User: The target is 2-iminobutanoate/2-iminopropanoate deaminase.

Target sequence: MRVLQPAEWSKPRGFSHGVAFDGPGKWIVLAGQTGGENGEYQPDMAAQVGTALKRIVKLLGEAGAGPEHIVRLTWYLTSRSEYEAAGGGIGAAWKETLGRNFPPSTLLYIDGLVDQRAKVEIEVTAFVPGA

Starting nanobody, numbered sequentially along the chain: QVQLVETGGGLVQAGGSLRLSCVASGGTDRIYAMGWFRQAPGKERDFVAGISWSDGSAYYQDSVKGRFTISRDNAKNTVYLQMNSLKPEDTAVYYCKADLLQNGRISYELGVWGRGTLVTVSS

Folding the sequences together gives this model.
């Protein structure tokens, strides 16, 4: 895996501009994960982020992959102000699940998610280099 | 460079109140959110409360909901933490943090911290 960083660009913190792969491997494409579990949603956005990330790590584990294999992450969020305010809680949830893995990512605020209680949906693609 | 100065810490009896202030200066147009963290002796720094700079929406850790209120004054580049019904477990150094934009994104690993202000709650 090669991290893409133009020398003249400032180094990103908390994400990567891109990654590139040469050679064979296993692509893992996950459906978006909301913060729902067993038909329940925690009321705050940071808790929902934690649940969504834990579900993603579990799905990666089913494919023999971990957080270090994530190559693309997209956030769909229903509220700018909730995301801005919850930074410390979201950061804690990230550390607990993805650790210091900061894949290339996109973050969007949207009008809503399918379940009206959902405040976040996270979509992941991963790649495991192999033989 | 954004710089943060906290004030308002001190010694207070359990059940009492304190108001912390954090004044931001330098480059403040990049601030999108501010918040408070605390660090008790021997523990990691924990999130307490955050506030959106755009509309003043607030978020609180569960242990302080209903007791603490974060607010802001954008004209003064200041965030406040009103702490009521204080408990001995609230004893910590309280740090202000400003979250900054980078490439149109919020990075929770990127931010500016104040030096902290000590809050001691005696029983």
């Amino acid at each position: 895996m090669r991290v893409l960083q133009p020398a003249e660009w400032s180094k990103p913190r908390g994400f990567s501009h891109g990654v590139a792969f040469d050679g064979p491997g296993k692509w893992i494409v996950l459906a978006g994960q909301t913060g729902g579990e067993n038909g329940e949603y925690q009321p705050d956005m940071a808790a929902q982020v934690g649940t969504a990330l834990k579900r993603i790590v579990k799905l990666l584990g089913e494919a023999g992959a971990g957080p270090e294999h994530i190559v693309r992450l997209t956030w769909y969020l229903t509220s700018r102000s909730e995301y801005e305010a919850a930074g410390g809680g979201i950061g804690a949830a990230w550390k607990e699940t993805l650790g210091r893995n900061f894949p290339p990512s996109t973050l969007l605020y949207i009008d809503g998610l399918v379940d009206q209680r959902a405040k976040v949906e996270i979509e992941v693609t991963a790649f495991v280099p192999g033989a | 460079q954004v710089q943060l100065v906290e004030t308002g810490g001190g010694l207070v009896q359990a059940g009492g109140s304190l108001r912390l202030s954090c004044v931001a200066s330098g480059g403040t147009d990049r601030i999108y959110a501010m918040g408070w963290f605390r660090q008790a002796p021997g523990k990691e720094r924990d999130f307490v409360a955050g506030i959106s700079w755009s509309d003043g929406s607030a978020y609180y850790q569960d242990s302080v909901k209903g007791r603490f209120t974060i607010s802001r004054d954008n004209a003064k580049n200041t965030v406040y933490l009103q702490m009521n019904s204080l408990k001995p477990e609230d004893t910590a150094v309280y740090y202000c943090k400003a979250d900054l934009l980078q490439n149109g994104r919020i990075s929770y690993e990127l931010g500016v911290w104040g030096r902290g202000t000590l809050v001691t709650v005696s029983s």

Reply: All structures and binding outcomes here are model predictions, not measurements.

User: In the first round, the binder changes tyrosine 59 to tryptophan and serine 107 to asparagine. What happens?

Reply: Tyr59, in CDR2, hydrogen-bonds to the target's Asp44 and lies against Ala46, Ala85 and Ala86. Ser107, in CDR3, bonds to the target's Arg13 backbone. The variant comes out far behind in the prediction, with no reliable pose. Either larger side chain may crowd its site.

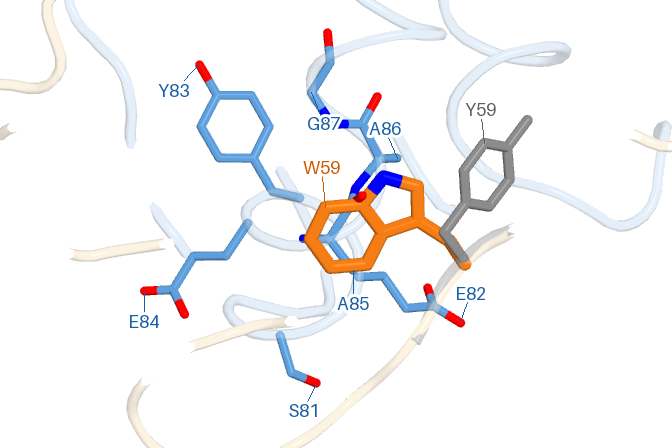
Tyrosine 59 to tryptophan, overlaid on the earlier pose near target Ala85 and Ala86, with the old side chain gray, the new orange and target residues blue. Dashes in these pictures mark polar contacts in a single prediction; the text follows the consensus of the predictions, so the two can differ.

User: What about aspartate 55 to glutamate with arginine 105 to methionine?

Reply: Asp55 hydrogen-bonds to target Ser81, while Arg105 touches target Phe15 and bonds to target Ser105. The pair is predicted to weaken binding. No dependable pose emerges, so the cause is unclear.

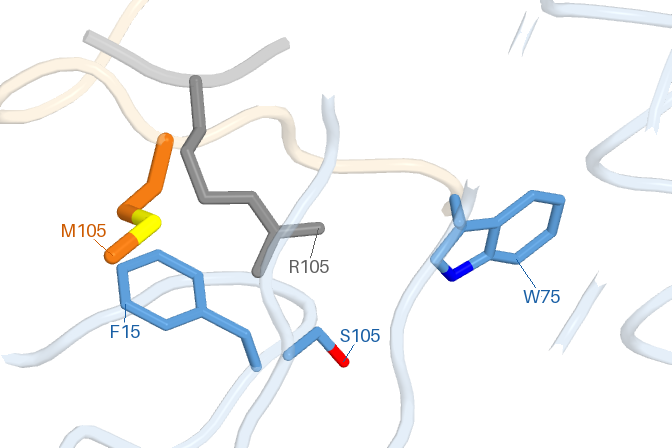
Arginine 105 to methionine, near target Phe15, Trp75 and Ser105.

User: And alanine 33 to glycine with isoleucine 106 to proline?

Reply: Ala33, in CDR1, rests on target Glu84, and Ile106 on target Tyr83. This comes out ahead in the prediction and becomes the best design so far. Gly33 only grazes Glu84, Pro106 keeps the Tyr83 contact, and the binder's Tyr32 now reaches Tyr83 too. Proline may stiffen CDR3, or glycine may allow a closer fit.

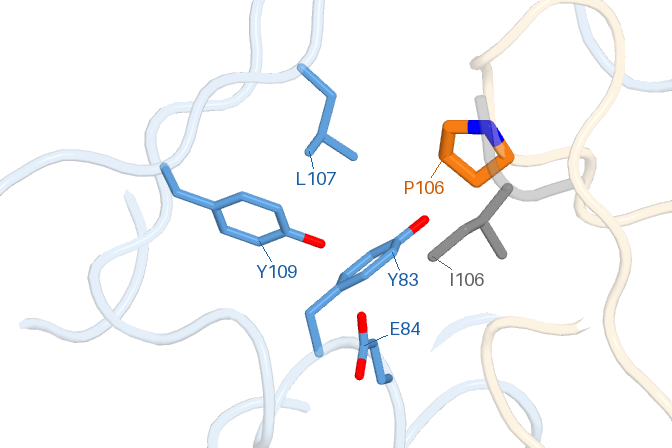
Isoleucine 106 to proline, near target Tyr83, Glu84 and Leu107.

User: From there, aspartate 55 to alanine and tyrosine 108 to phenylalanine?

Reply: Asp55 bonds to target Ser81. Tyr108 sits among target Trp75, Tyr83, Ile90 and Trp94, hydrogen-bonding to Tyr83. Predicted binding weakens. Ala55 hardly reaches Ser81, and Phe108 trades Tyr83 for target Gly87 and Gly91. Both original hydrogen bonds disappear, and either loss could matter.

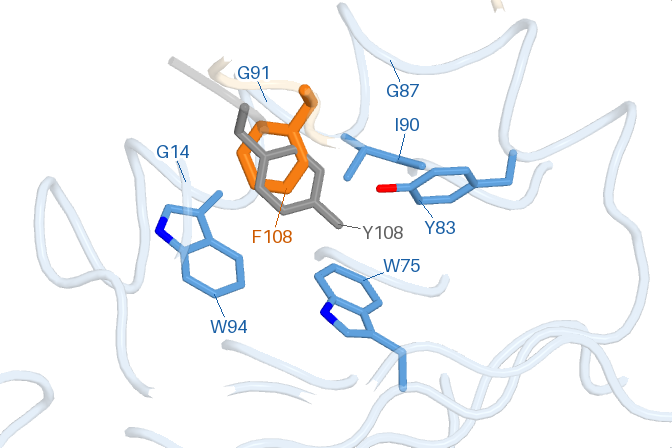
Tyrosine 108 to phenylalanine, among target Trp75, Tyr83, Ile90 and Trp94.

User: How do serine 52 to arginine and aspartate 55 to tyrosine fare?

Reply: Ser52 touches target Ser81 and hydrogen-bonds to Glu84, while Asp55 bonds to Ser81. The prediction puts this far behind the best design so far, without a credible pose. Arginine could pair with glutamate in principle, but CDR2 probably lies too close to this helix for so much bulk.

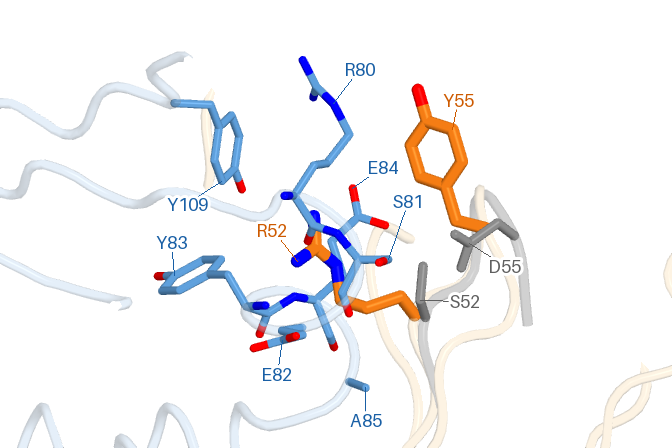
Serine 52 to arginine and aspartate 55 to tyrosine, overlaid on the earlier pose near target Ser81 and Glu84.

User: Suppose we take tyrosine 32 to methionine and tyrosine 59 to arginine?

Reply: Tyr32 touches target Tyr83 and Glu84, and Tyr59 covers target Asp44, Ala46, Ala85 and Ala86. These substitutions are predicted to weaken binding. Met32 keeps both contacts. Arg59 gains a salt bridge to Asp44 and a bond to the Ala86 backbone, but leaves Ala46, and the binder's Asp55 loses its Ser81 bond. A flat ring may suit the alanine patch better than a flexible, charged chain.

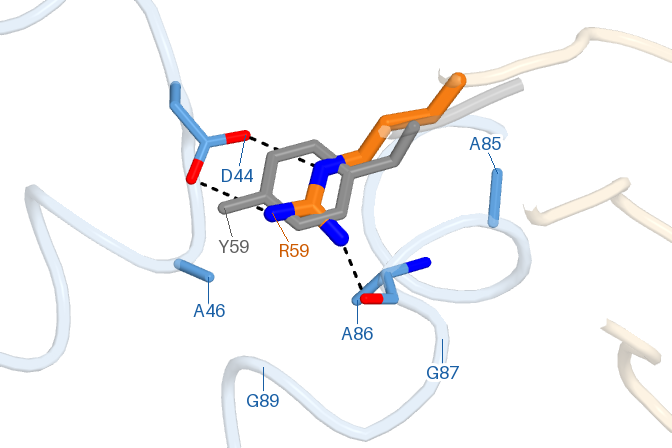
Tyrosine 59 to arginine, near target Asp44, Ala46, Ala85 and Ala86.

User: What of tyrosine 32 to threonine, tyrosine 108 to phenylalanine and leucine 110 to aspartate?

Reply: Tyr32 contacts target Tyr83 and Glu84, Tyr108 fills the pocket by target Trp75 and Trp94, and Leu110 leans on target Arg13. The trio comes out ahead in the prediction and is carried forward. Thr32 retains only Glu84, and Phe108 touches Trp75, Ile90, Gly91 and Trp94. Asp110 stays against Arg13, where its charge may help, though no salt bridge appears. Since Phe108 is tolerated here, suspicion for its earlier setback shifts toward Ala55.

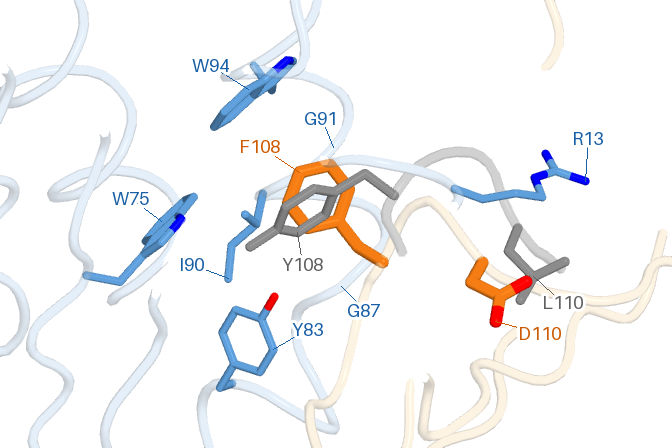
Tyrosine 108 to phenylalanine and leucine 110 to aspartate, with target Trp75, Trp94 and Arg13.

User: Then arginine 105 to glycine and aspartate 110 to asparagine?

Reply: Arg105 touches target Phe15 and bonds to the backbone of target Ser105, while Asp110 meets target Arg13. The pair is predicted to strengthen binding, giving a new best design so far. Gly105 makes little contact, and Asn110 stays on Arg13, so a negative charge there looks unnecessary. The binder's Pro106 moves from target Tyr83 to Gly14 and Phe15, and its Ser107 swaps the Arg13 bond for a backbone bond to Tyr83. Glycine may let the loop settle more comfortably.

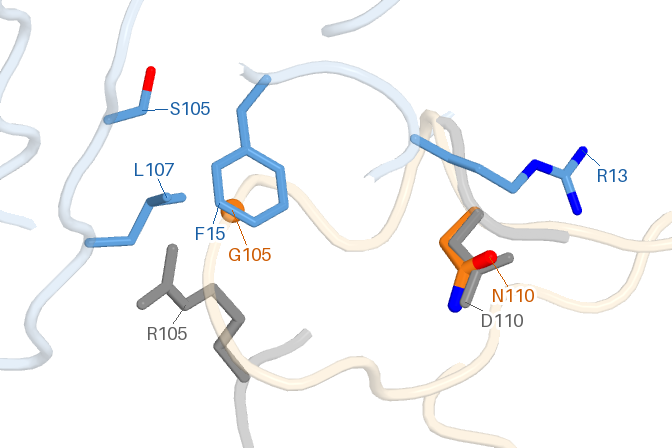
Arginine 105 to glycine and aspartate 110 to asparagine, with the old binder overlaid on the new pose near target Arg13, Phe15 and Ser105.

User: How about aspartate 55 to glutamate with tyrosine 59 to leucine?

Reply: Asp55 bonds to target Ser81, and Tyr59 spans target Asp44 and the three alanines. In the prediction, this falls behind. Glu55 preserves the bond, but Leu59 misses Ala46, and the binder's Ser54 loses its backbone bond to target Glu84. Leucine may cover too little, or the longer glutamate may nudge CDR2.

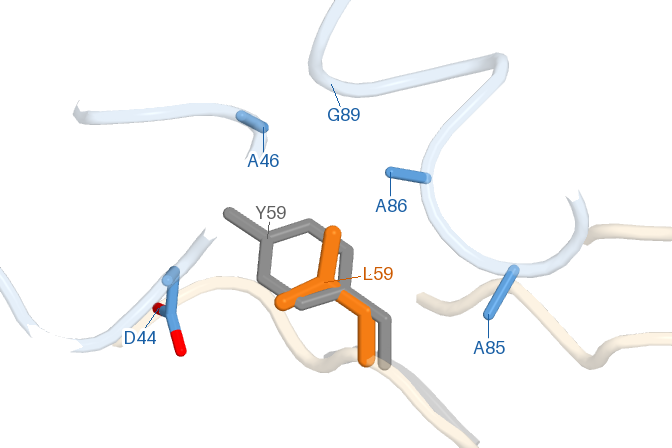
Tyrosine 59 to leucine, near target Asp44, Ala46, Ala85 and Ala86.

User: And glycine 50 to serine, aspartate 55 to asparagine and glycine 105 to glutamate?

Reply: Gly50 skims target Ala85, Asp55 bonds to Ser81, and Gly105 brushes target Phe15, Ser105 and Leu107. Predicted binding is much weaker, and no trustworthy pose remains. The glycines may mark tight spaces or backbone bends, though the three substitutions cannot be separated.

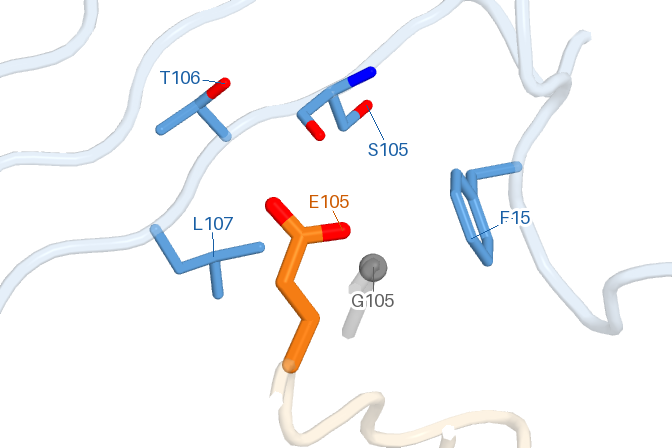
Glycine 105 to glutamate, overlaid on the earlier pose near target Phe15, Ser105 and Leu107.

User: What do asparagine 103 to tyrosine and glutamate 109 to aspartate do?

Reply: Asn103 lightly contacts target Phe15 and His17, while Glu109 lies against target Gly14 and Phe102. The variant comes out behind in the prediction. Tyr103 adds no real contact, and Asp109 loses Phe102, probably because it is one carbon shorter. The binder's Ser54 backbone bond and Pro106's contact with target Gly14 also go.

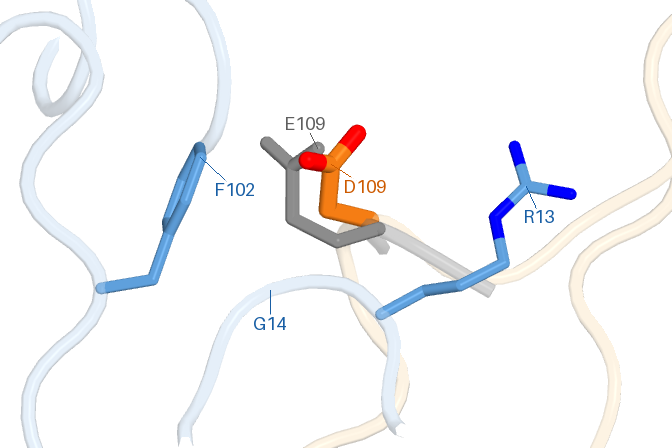
Glutamate 109 to aspartate, near target Arg13, Gly14 and Phe102.

User: What if we combine glycine 50 to valine, aspartate 99 to arginine and phenylalanine 108 to tryptophan?

Reply: Gly50 and Asp99 just brush target Ala85 and Gly87, respectively, and Phe108 occupies the hydrophobic pocket. This is predicted to weaken binding greatly, leaving no convincing pose. All three side chains grow, so crowding against the target helix is plausible.

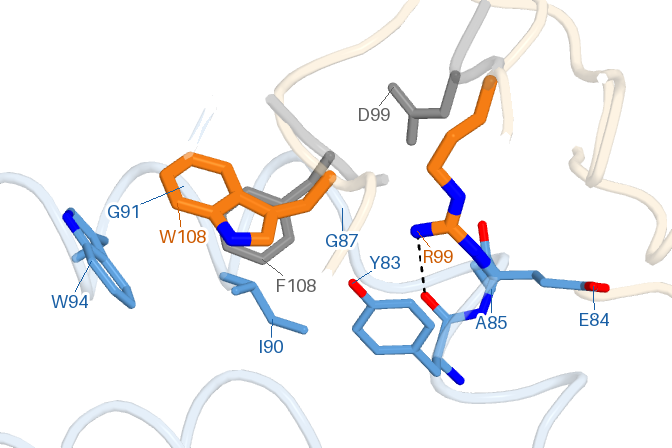
Phenylalanine 108 to tryptophan and aspartate 99 to arginine, near target Tyr83, Gly87, Ile90 and Trp94.

User: And threonine 32 to serine, glycine 50 to alanine and glycine 105 to tyrosine?

Reply: Thr32 touches target Glu84, while the glycines skim target Ala85 and the Phe15 region. The prediction places this far behind, with the pose unresolved. Every Gly50 replacement has coincided with losing the pose, hinting that even a methyl is too much, but none comes alone.

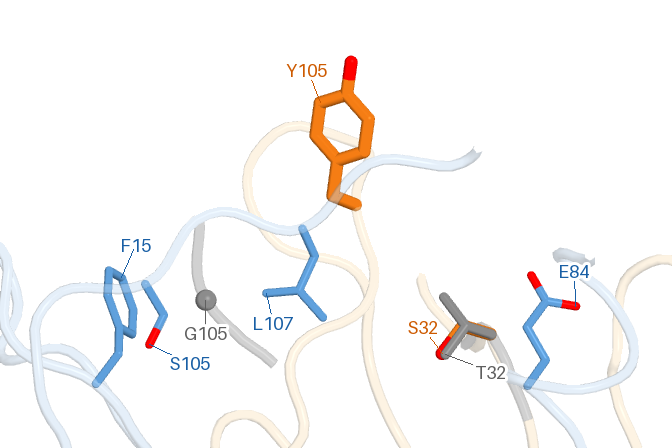
Glycine 105 to tyrosine and threonine 32 to serine, overlaid on the earlier pose near target Phe15, Ser105 and Glu84.

User: How does serine 107 to tyrosine do with asparagine 110 to valine?

Reply: Ser107 bonds through its backbone to target Tyr83, and Asn110 rests on target Arg13. Modelled binding weakens sharply. Both contacts survive, but the binder's Pro106 leaves target Gly14 and Leu107, and Ser54 loses its backbone bond. The tyrosine may displace the loop, though the contacts do not explain so large a drop.

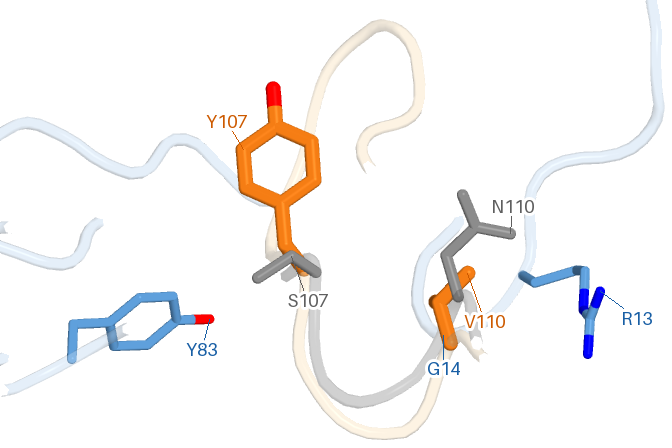
Serine 107 to tyrosine and asparagine 110 to valine, near target Arg13, Gly14 and Tyr83.

User: What about glycine 33 to asparagine and serine 52 to asparagine?

Reply: Gly33 grazes target Glu84, and Ser52 bonds to it while touching Ser81. The pair comes out far behind in the prediction and cannot be placed reliably. Space around Glu84 probably favors small residues.

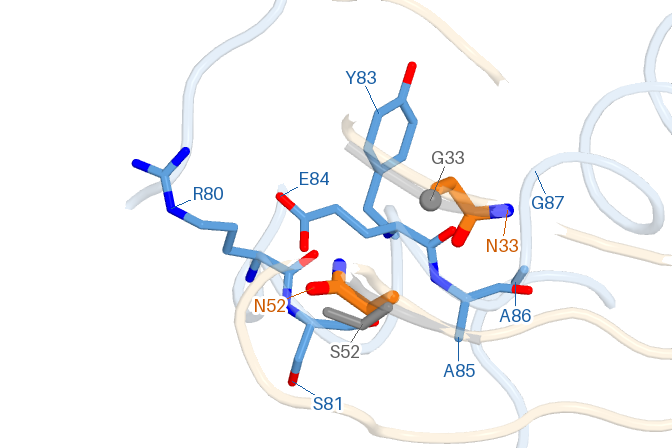
Serine 52 to asparagine and glycine 33 to asparagine, overlaid on the earlier pose near target Ser81 and Glu84.

User: And aspartate 55 to histidine, glycine 105 to tyrosine and proline 106 to valine?

Reply: Asp55 bonds to target Ser81, Gly105 makes only faint contacts, and Pro106 lies on target Gly14, Phe15 and Leu107. These are predicted to weaken binding substantially. His55 touches target Arg80 and Ser81 without the bond, Tyr105 meets target Phe15 and Ser105, and Val106 shifts to Tyr83. The binder's Phe108 loses Trp75, suggesting that the new contacts cost CDR3 its fit.

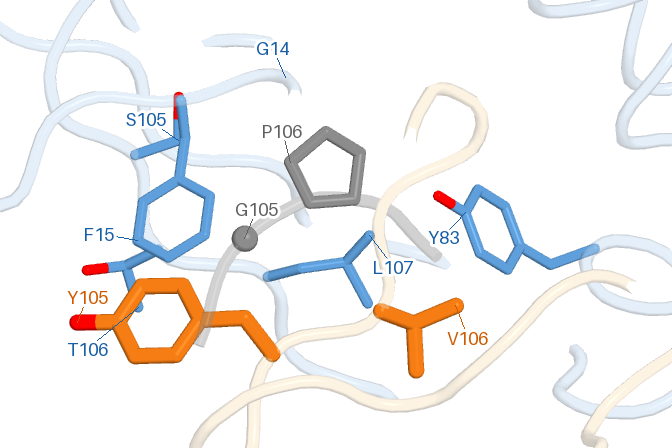
Proline 106 to valine and glycine 105 to tyrosine, near target Phe15, Tyr83, Ser105 and Leu107.

User: Which design is best overall, and what does this target want?

Reply: The design from round eight comes out far ahead of the start in the prediction. It carries Thr32, Gly33, Gly105, Pro106, Phe108 and Asn110.

Final sequence: QVQLVETGGGLVQAGGSLRLSCVASGGTDRITGMGWFRQAPGKERDFVAGISWSDGSAYYQDSVKGRFTISRDNAKNTVYLQMNSLKPEDTAVYYCKADLLQNGGPSFENGVWGRGTLVTVSS

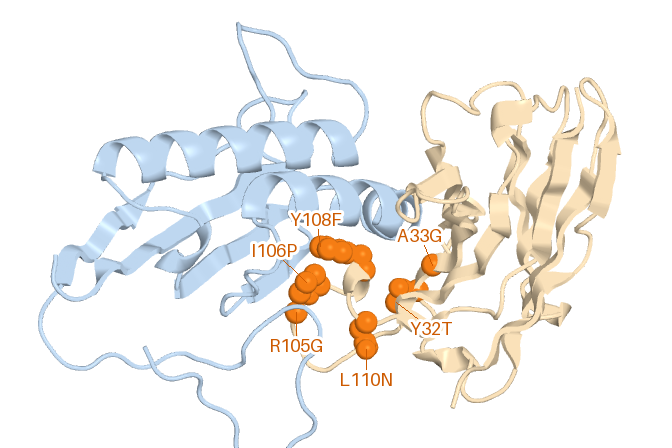
The final complex, with the target pale blue, the binder pale orange and side chains that differ from the start as orange spheres.

In CDR3, the predictions favor Phe108 in the hydrophobic pocket formed by target Trp75, Tyr83, Ile90 and Trp94. They also favor a Gly105–Pro106 turn beside target Phe15, a small Ser107, Glu109 long enough to reach target Phe102, and a polar Asn110 against target Arg13.

In CDR2, they favor short hydrogen-bonding residues, with Ser52 and Ser54 on target Glu84 and Asp55 on target Ser81, plus Tyr59's ring across the alanine patch. In the framework, Phe37 and Phe47 cover target Gly88 and Glu44 pairs with target Lys95, though none of these is varied.

Because substitutions always come in groups, individual preferences remain inferences. The predictions argue against replacing the binder's Asp55 or Tyr59, shortening Glu109, or adding bulk at its positions 33, 50, 52, 105 and 107.